The target is phosphoglycolate phosphatase from Bacteriovorax.

Target sequence: MKNISQESQPKMIIFDHDGTLVCTETPEFSLFPGIKELLVDLVAQDFHISVWTARSHKSTVESLKRLGIAEYVGEIYGNDDGMSKPHPMGLLKITQGIEKENLLHVGDSLGDLDGAKAFGIPVIAACWNSTIQVEIFRAKTPYVAMKPADCRPIIEAHFNLKLG

Starting nanobody, numbered sequentially along the chain: EVQLVESGGGLVQPGGSLRLSCAASGRTLILYRMGWFRQAPGKGRELVASISYSSRSIYYPDSVEGRFTISRDNAKRMVYLQMNSLRAEDTAVYYCAAFRGLVTGGGLDYWGQGTQVTVSS

The predicted pose of the binder on its target:
Amino acid sequence: MKNISQESQPKMIIFDHDGTLVCTETPEFSLFPGIKELLVDLVAQDFHISVWTARSHKSTVESLKRLGIAEYVGEIYGNDDGMSKPHPMGLLKITQGIEKENLLHVGDSLGDLDGAKAFGIPVIAACWNSTIQVEIFRAKTPYVAMKPADCRPIIEAHFNLKLG
Amino acid sequence: EVQLVESGGGLVQPGGSLRLSCAASGRTLILYRMGWFRQAPGKGRELVASISYSSRSIYYPDSVEGRFTISRDNAKRMVYLQMNSLRAEDTAVYYCAAFRGLVTGGGLDYWGQGTQVTVSS
Repeated sequence: MKNISQESQPKMIIFDHDGTLVCTETPEFSLFPGIKELLVDLVAQDFHISVWTARSHKSTVESLKRLGIAEYVGEIYGNDDGMSKPHPMGLLKITQGIEKENLLHVGDSLGDLDGAKAFGIPVIAACWNSTIQVEIFRAKTPYVAMKPADCRPIIEAHFNLKLG
Repeated sequence: EVQLVESGGGLVQPGGSLRLSCAASGRTLILYRMGWFRQAPGKGRELVASISYSSRSIYYPDSVEGRFTISRDNAKRMVYLQMNSLRAEDTAVYYCAAFRGLVTGGGLDYWGQGTQVTVSS
């Protein structure tokens, strides 16, 4: 293998929207505590960030703009862009050009976990919206996070880096 | 280091057409959204077109939809803006930009120096 380029390989974290980035259990529809800080730190470490969601593409764009995080998210795959979770088509489309070892999904549903498994990438089960399915999730992934900040050591270990 | 260089601006009559080009040099802009922005005298800078790395997601504001077409050639590291049915209000300096998010401002944005487009009789 010739090492002509000194640039790092691209890397990406894919997030679900509802129950992962945004709390939909209250009428404010606000970001979970720690999410914006995580996204800022990921960009500072040269991560690309994308959203794989059961919401429509357009409504997701509008949500990200309203919440002040659209500048950190580069791609969206919504329910009207093609095959829905758990079919891995969304992951295939939004991760083109990135090797699977440089990918990580974060989501709060079986669709996220099963879709990531079908695609062949690791997934963090986001349990900060609801703890009802935690034991089911522990059986499907070694990575379970009870708050957004719990993603940090998992990301650091997977990518062999430090976040802020 | 990334540099963006616009070309193709000039003087054109109303109803005419013009094609802008943006050449990217330096490190590869994998997964960057590219966009064209314009700034008329006394006005703020506004987005007129953006396109995702895969060309799968393209956006135009109402003011130019149907008249302007953005495209990109990743192998040649080029972005284009085809402007048809030009109007006096399209007169502005046009800037090429590269950004990671759906909008600019998230860090690691790159901007060209701009090219003047003048639509006048």

All complexes described here are modelled, and the binding outcomes are predictions drawn from them, not measurements.

## Round 1: positions 32, 33 and 57

Mutating the binder's Tyr32 to Asn, Arg33 to Thr and Ser57 to Asn yields a design predicted to grip the target more firmly than the starting nanobody. Ser57 only grazes the target's His57, whereas the longer amide of Asn57 hydrogen-bonds to it. Residues 32 and 33 remain marginal. The binder's Ser52 and Tyr53 backbone also gain hydrogen bonds to target Glu75, which may outweigh a few contacts lost elsewhere. All three mutations pass into the running best.

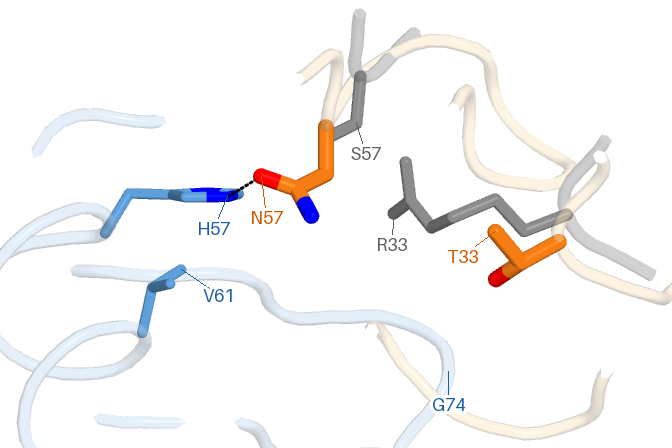
Ser57 to Asn and Arg33 to Thr, with old side chains gray, new ones orange, and target His57, Val61 and Gly74 blue. These views use one predicted model apiece and draw its polar contacts as dashes; only those that persist from model to model count as bonds in the text.

## Round 2: positions 31 and 106

Against the running best, Leu31 to Val with Gly106 to Ser is predicted to leave a poorer binder. The shorter valine still meets the target's His48 and Ile98 but no longer reaches Pro10. Ser106 settles against target Glu71 and Tyr72, apparently without making up for that lost nonpolar contact.

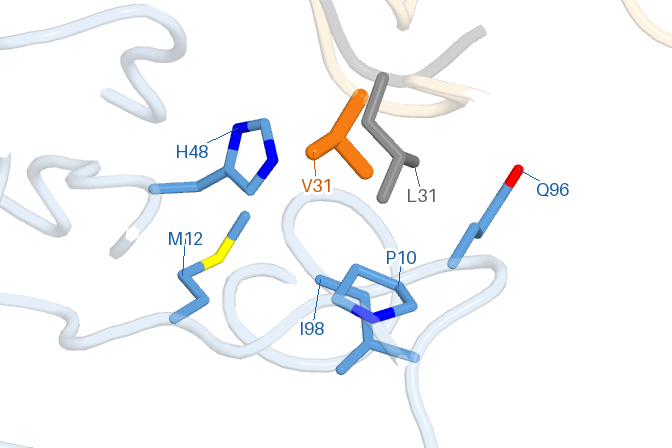
Leu31 to Val, with target Pro10, His48 and Ile98.

## Round 3: positions 28, 101 and 104

If Thr28 to Phe, Gly101 to Leu and Thr104 to Ser are made, the nanobody is expected to bind far worse. The model cannot place it reliably. In the running best both threonines are peripheral, while Gly101, in CDR3, forms a main-chain hydrogen bond with target Glu71. A side chain there may obstruct this close approach.

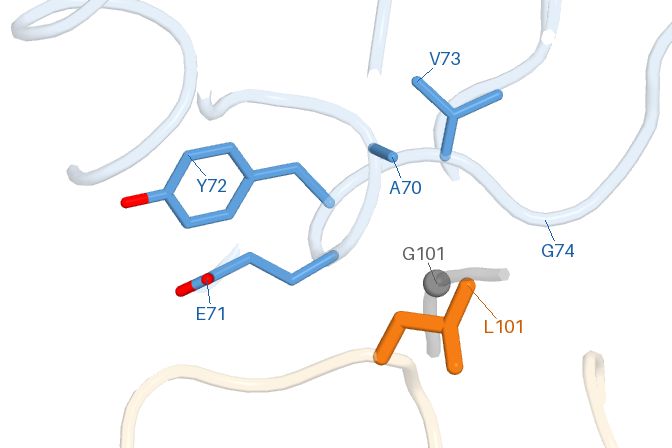
Gly101 to Leu, with target Ala70 through Gly74.

## Round 4: positions 53 and 56

The computed binding call for Tyr53 to Phe with Arg56 to Ser is a loss. Phe53 keeps the backbone hydrogen bond to target Glu75 but leans on target Gln96 instead. Arg56 offers a salt bridge to that glutamate and a hydrogen bond to the target's Ile76 backbone; serine manages only a hydrogen bond to the glutamate. Its shorter reach may explain the decline.

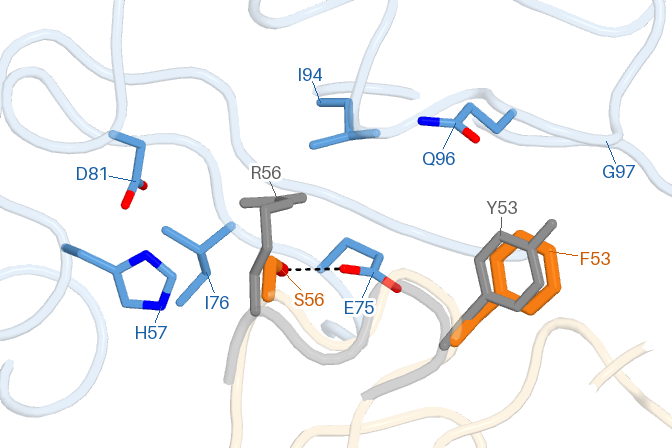
Arg56 to Ser and Tyr53 to Phe, with target Glu75, Ile76 and Gln96.

## Round 5: positions 28 and 108

Thr28 to Asp with Leu108 to Ala yields a binder modelled to hold on far less firmly than the running best. Asp28 puts a carboxylate beside the target's Asp46, where threonine is neutral, and Ala108 gives up leucine's contact with target Val43. Repulsion and lost hydrophobic contact probably both count, and the binder's Arg56 also loses its salt bridge.

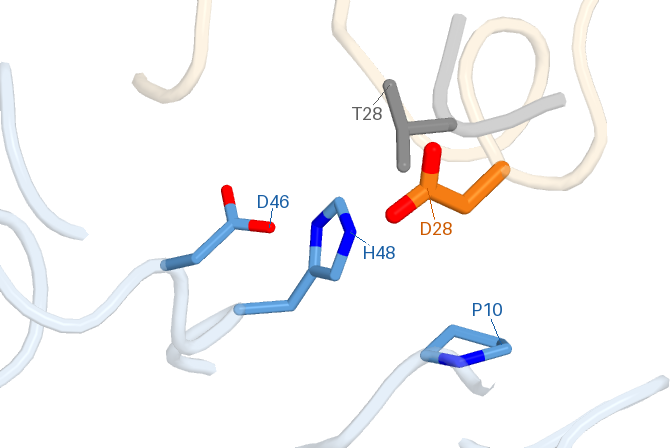
Thr28 to Asp, with target Pro10, Asp46 and His48.

## Round 6: positions 56 and 100

Against the running best, Arg56 to Gln with Arg100 to Ser is predicted to make a much poorer binder. Arg100 looks like an anchor: it pairs with the charge of target Asp46, lies against target His48 and hydrogen-bonds to the target backbone at Asp46, Phe47 and Gly74. Serine makes only glancing contacts. Gln56 meanwhile trades the salt bridge to target Glu75 for contact with target Lys93, so neither mutation can be blamed alone.

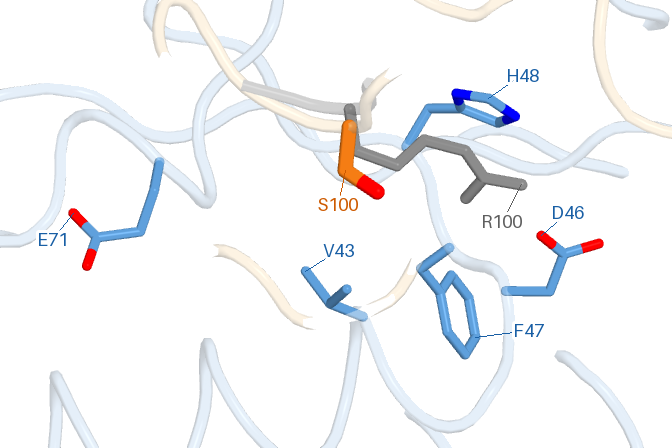
Arg100 to Ser, with target Asp46, Phe47 and His48.

## Round 7: positions 53 and 59

With Tyr53 to Asp and Tyr59 to Asn, the nanobody is expected to bind worse. Residue 53 retains its backbone hydrogen bond to target Glu75, but a ring resting on that glutamate becomes a like charge beside it. Repulsion is the likelier cause, since residue 59 merely brushes target Lys65 in either form.

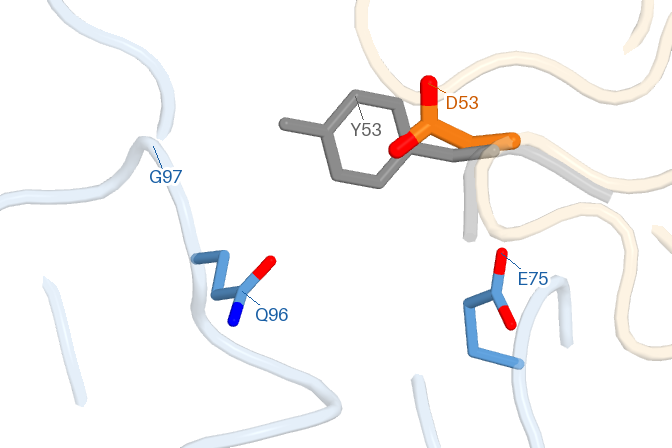
Tyr53 to Asp, with target Glu75, Gln96 and Gly97.

## Round 8: positions 53 and 56

The predicted call for Tyr53 to Arg with Arg56 to Leu is a gain in binding. Whereas tyrosine sits on target Glu75, Arg53 reaches target Met12 and hydrogen-bonds to the target backbone at Ile94 and Gln96. Leu56 surrenders the salt bridge but lies against target Glu75 and Tyr77, and the binder's Ser54 gains a hydrogen bond to the target's Lys93 backbone. The charge pair at position 56 thus appears dispensable when CDR2 gains other contacts. Both mutations join the running best.

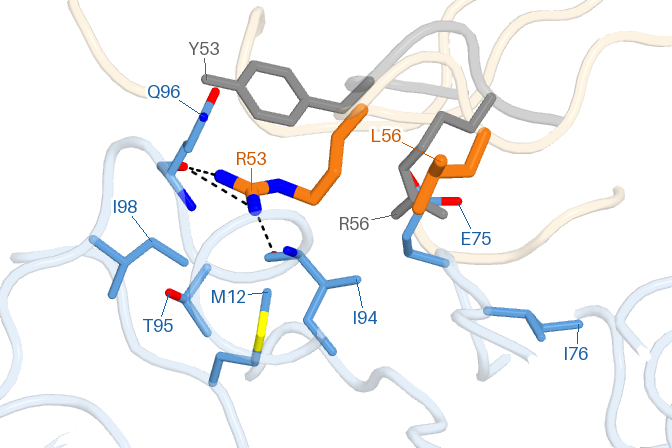
Tyr53 to Arg and Arg56 to Leu, with target Met12, Glu75, Ile94 and Gln96.

## Round 9: positions 57 and 101

Asn57 to Lys with Gly101 to Gln yields a far weaker predicted grip than that of the new running best. No dependable binding geometry emerges. At stake are the hydrogen bond from Asn57 to target His57 and the backbone pairing of Gly101 with target Glu71. The resemblance to round 3 suggests that position 101 has little room for a side chain.

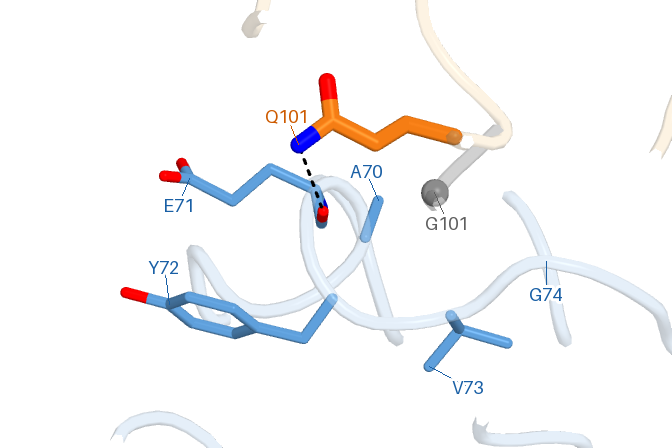
Gly101 to Gln, with target Ala70 through Gly74.

## Round 10: positions 28, 31 and 33

Against the running best, Thr28 to His, Leu31 to Val and Thr33 to Tyr are predicted to leave a much poorer binder. His28 engages target Glu7 and Pro10, and Tyr33 adds contact with target Gly74, but valine again falls short of the proline. In the binder's CDR2, Arg53, Ser54 and Leu56 lose their respective contacts with target Met12, Lys93 and Glu75. The gains in CDR1 seem to come at that loop's expense.

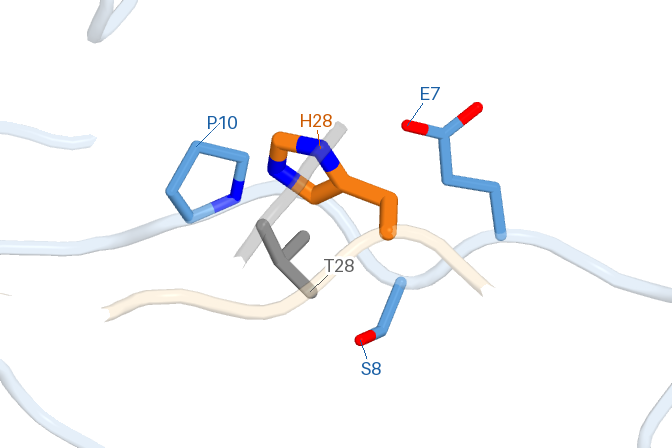
Thr28 to His, with target Glu7, Ser8 and Pro10.

## Round 11: positions 31, 102 and 106

If Leu31 to Phe, Leu102 to Phe and Gly106 to Asp are made, binding is expected to be far worse. Both rings touch more than the leucines do: Phe31 adds target His48, and Phe102 extends to target Leu64 and Lys65 with its backbone bonds intact. However, Asp106 brings a negative charge close to target Glu71, and the same CDR2 contacts vanish as in round 10. Either could outweigh the added surface.

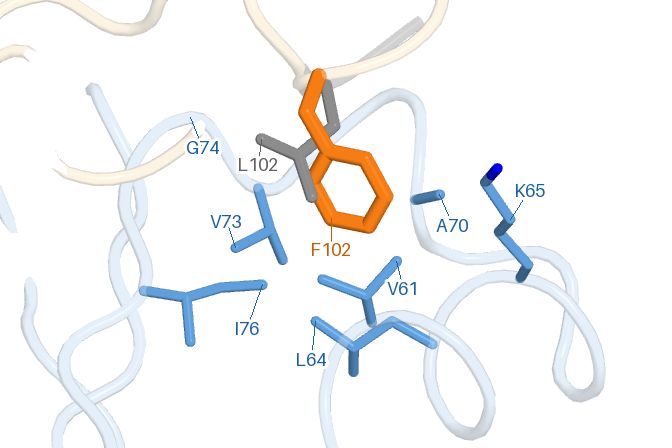
Leu102 to Phe, with target Val61, Leu64, Lys65 and Ile76.

## Round 12: positions 52, 54 and 107

The computed call for Ser52 to Asp, Ser54 to Leu and Gly107 to Pro is a large loss in binding. The hydrogen bonds from both serines to target Glu75 disappear, along with contacts made by the binder's Arg53 and Leu56. Leu54 meets target Ile94 and Gln96, and Pro107 meets target Val43 and Tyr72, but this seems a poor exchange for the polar network.

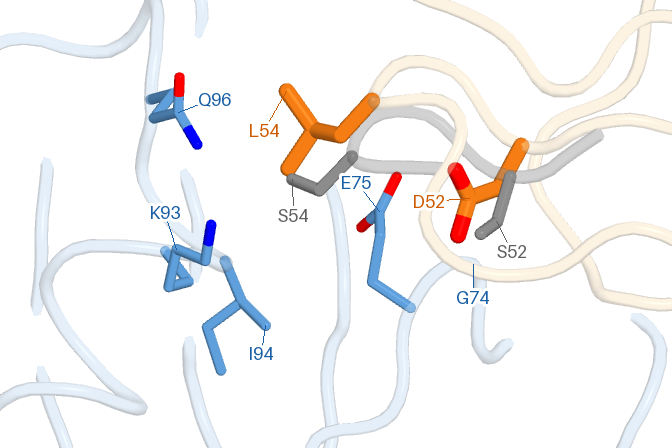
Ser54 to Leu and Ser52 to Asp, with target Glu75, Ile94 and Gln96.

## Round 13: positions 32, 55 and 56

Asn32 to Ala, Ser55 to Asp and Leu56 to Gly yield a binder predicted to grip far less firmly than the running best. Its placement is uncertain, so only the old contacts offer clues. Glycine removes the side chain that covers target Glu75 and Tyr77, and Asp55 would probably sit near that same glutamate and repel it.

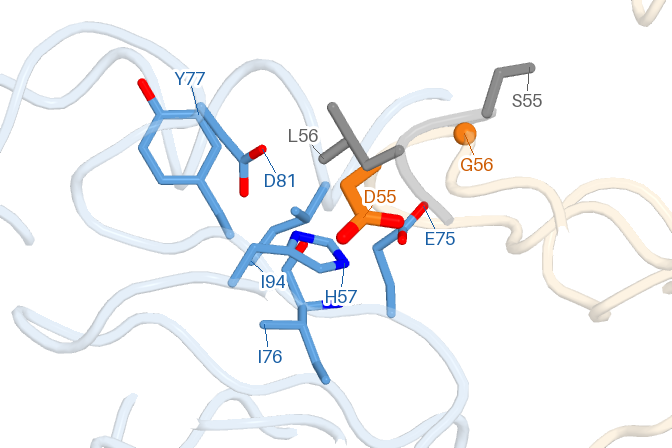
Leu56 to Gly and Ser55 to Asp, with the variant laid onto the earlier design's pose beside target Glu75 and Tyr77.

## Round 14: positions 27, 54 and 56

Against the running best, Arg27 to Pro, Ser54 to Trp and Leu56 to Val are predicted to give a much poorer binder. The modelled complex is too uncertain to read. Proline has neither the charge for Arg27's salt bridge to target Glu7 nor a backbone NH to donate. Tryptophan may also crowd the serine's site, and valine shortens the reach toward target Tyr77.

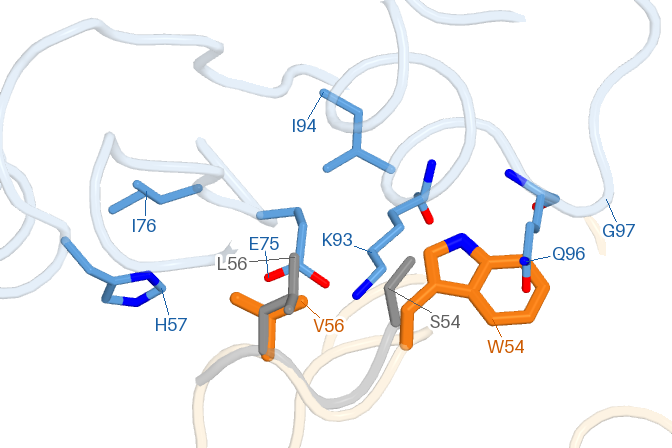
Ser54 to Trp and Leu56 to Val, with the variant laid onto the earlier design's pose beside target Glu75, Lys93 and Ile94.

## Round 15: positions 32, 52 and 54

With Asn32 to Asp, Ser52 to Arg and Ser54 to Thr, the nanobody is expected to bind far worse. Residue 32 stays peripheral, and Arg52 turns serine's hydrogen bond with target Glu75 into a salt bridge. Yet Thr54 lacks the bond to target Lys93, and the binder's Arg53 leaves target Met12 while its Leu56 leaves target Glu75 and Tyr77. The added bulk may unseat the loop.

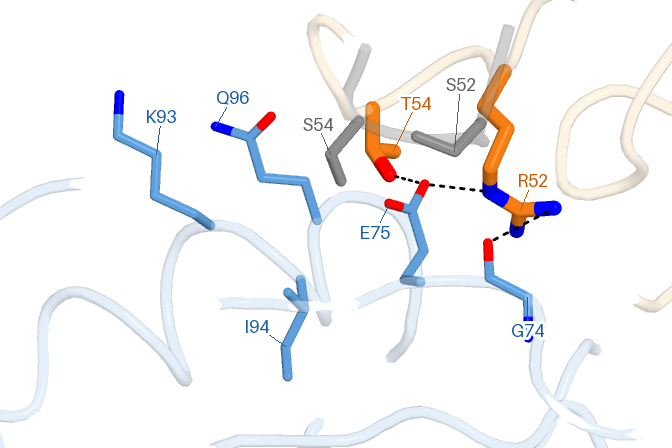
Ser54 to Thr and Ser52 to Arg, with target Gly74, Glu75 and Lys93.

## Round 16: positions 27 and 101

The predicted call for Arg27 to Gly with Gly101 to Trp is a large loss in binding. Gly27 lets go of target Glu7 entirely. Trp101 finds target Val43 but forfeits the backbone pairing with target Glu71, and contacts shift in CDR1 and CDR2. This again fits a need for glycine at position 101, although the missing salt bridge may contribute.

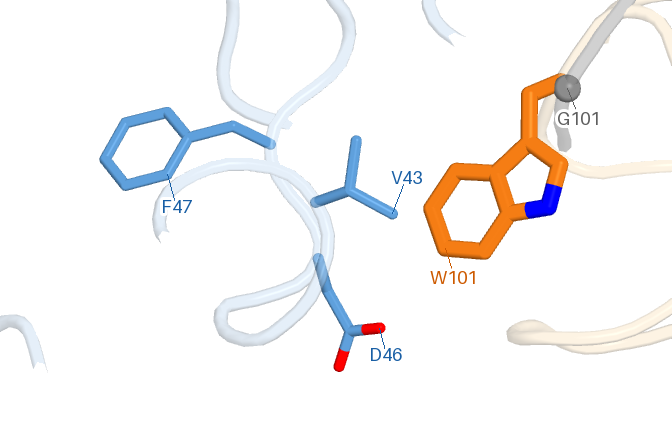
Gly101 to Trp, with the old binder laid onto the new pose beside target Val43, Asp46 and Phe47.

## Round 17: positions 27, 54 and 106

Arg27 to Ser, Ser54 to Asn and Gly106 to Phe yield a far weaker modelled grip than that of the running best. Ser27 loses hold of target Glu7, while Asn54 bonds to the target backbone at Lys93 and Ile94 but no longer to Glu75. Phe106 presses against target Val43 and Tyr72, possibly displacing its neighbours: the binder's Leu108 leaves that valine, and its Arg100 loses hydrogen bonds to the target backbone at Asp46 and Gly74.

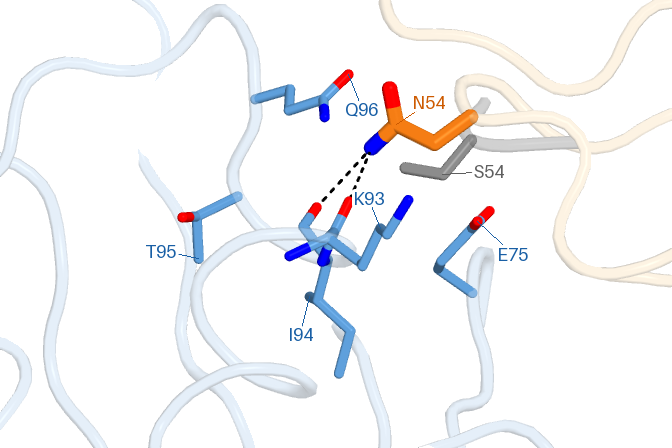
Ser54 to Asn, with target Glu75, Lys93 and Ile94.

## What the predictions favor

The best design overall comes from round 8 and is predicted to bind far better than the start. It carries Tyr32 to Asn, Arg33 to Thr, Tyr53 to Arg, Arg56 to Leu and Ser57 to Asn.

Final sequence: EVQLVESGGGLVQPGGSLRLSCAASGRTLILNTMGWFRQAPGKGRELVASISRSSLNIYYPDSVEGRFTISRDNAKRMVYLQMNSLRAEDTAVYYCAAFRGLVTGGGLDYWGQGTQVTVSS

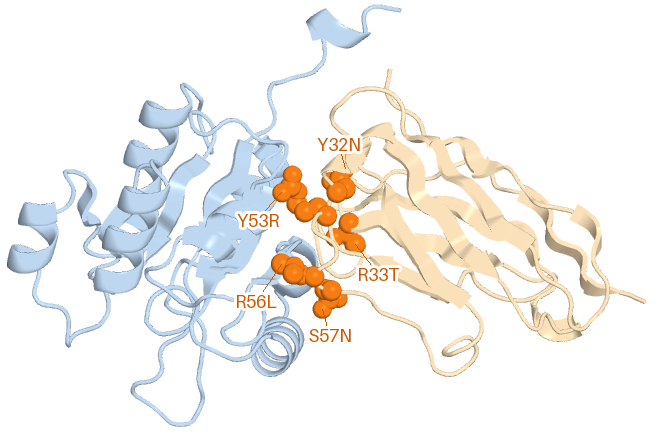
The whole final complex, with the target pale blue, the binder pale orange and side chains that differ from the start as orange spheres.

Because every round combines mutations, preferences at single positions are inferences. In the binder's CDR3, the predictions favor a close fit along the target backbone from Ala70 to Gly74. Arg100 supplies a positive charge for target Asp46, Gly101 allows the main chains to pair, and Leu102, Val103 and Leu108 provide aliphatic contact.

In CDR2, they favor small serines at 52 and 54 for hydrogen bonding around target Glu75, a long arginine at 53, a nonpolar leucine at 56 and an amide at 57 for target His57. In CDR1, they favor a positive Arg27 opposite target Glu7, a leucine at 31 long enough to reach target Pro10, and a modest hydrogen-bonding threonine at 33.

The predictions disfavor new carboxylates near the target's Asp46, Glu71 and Glu75, large side chains at binder positions 52, 54 and 101, and added local contact that pulls CDR2 or Arg100 out of place.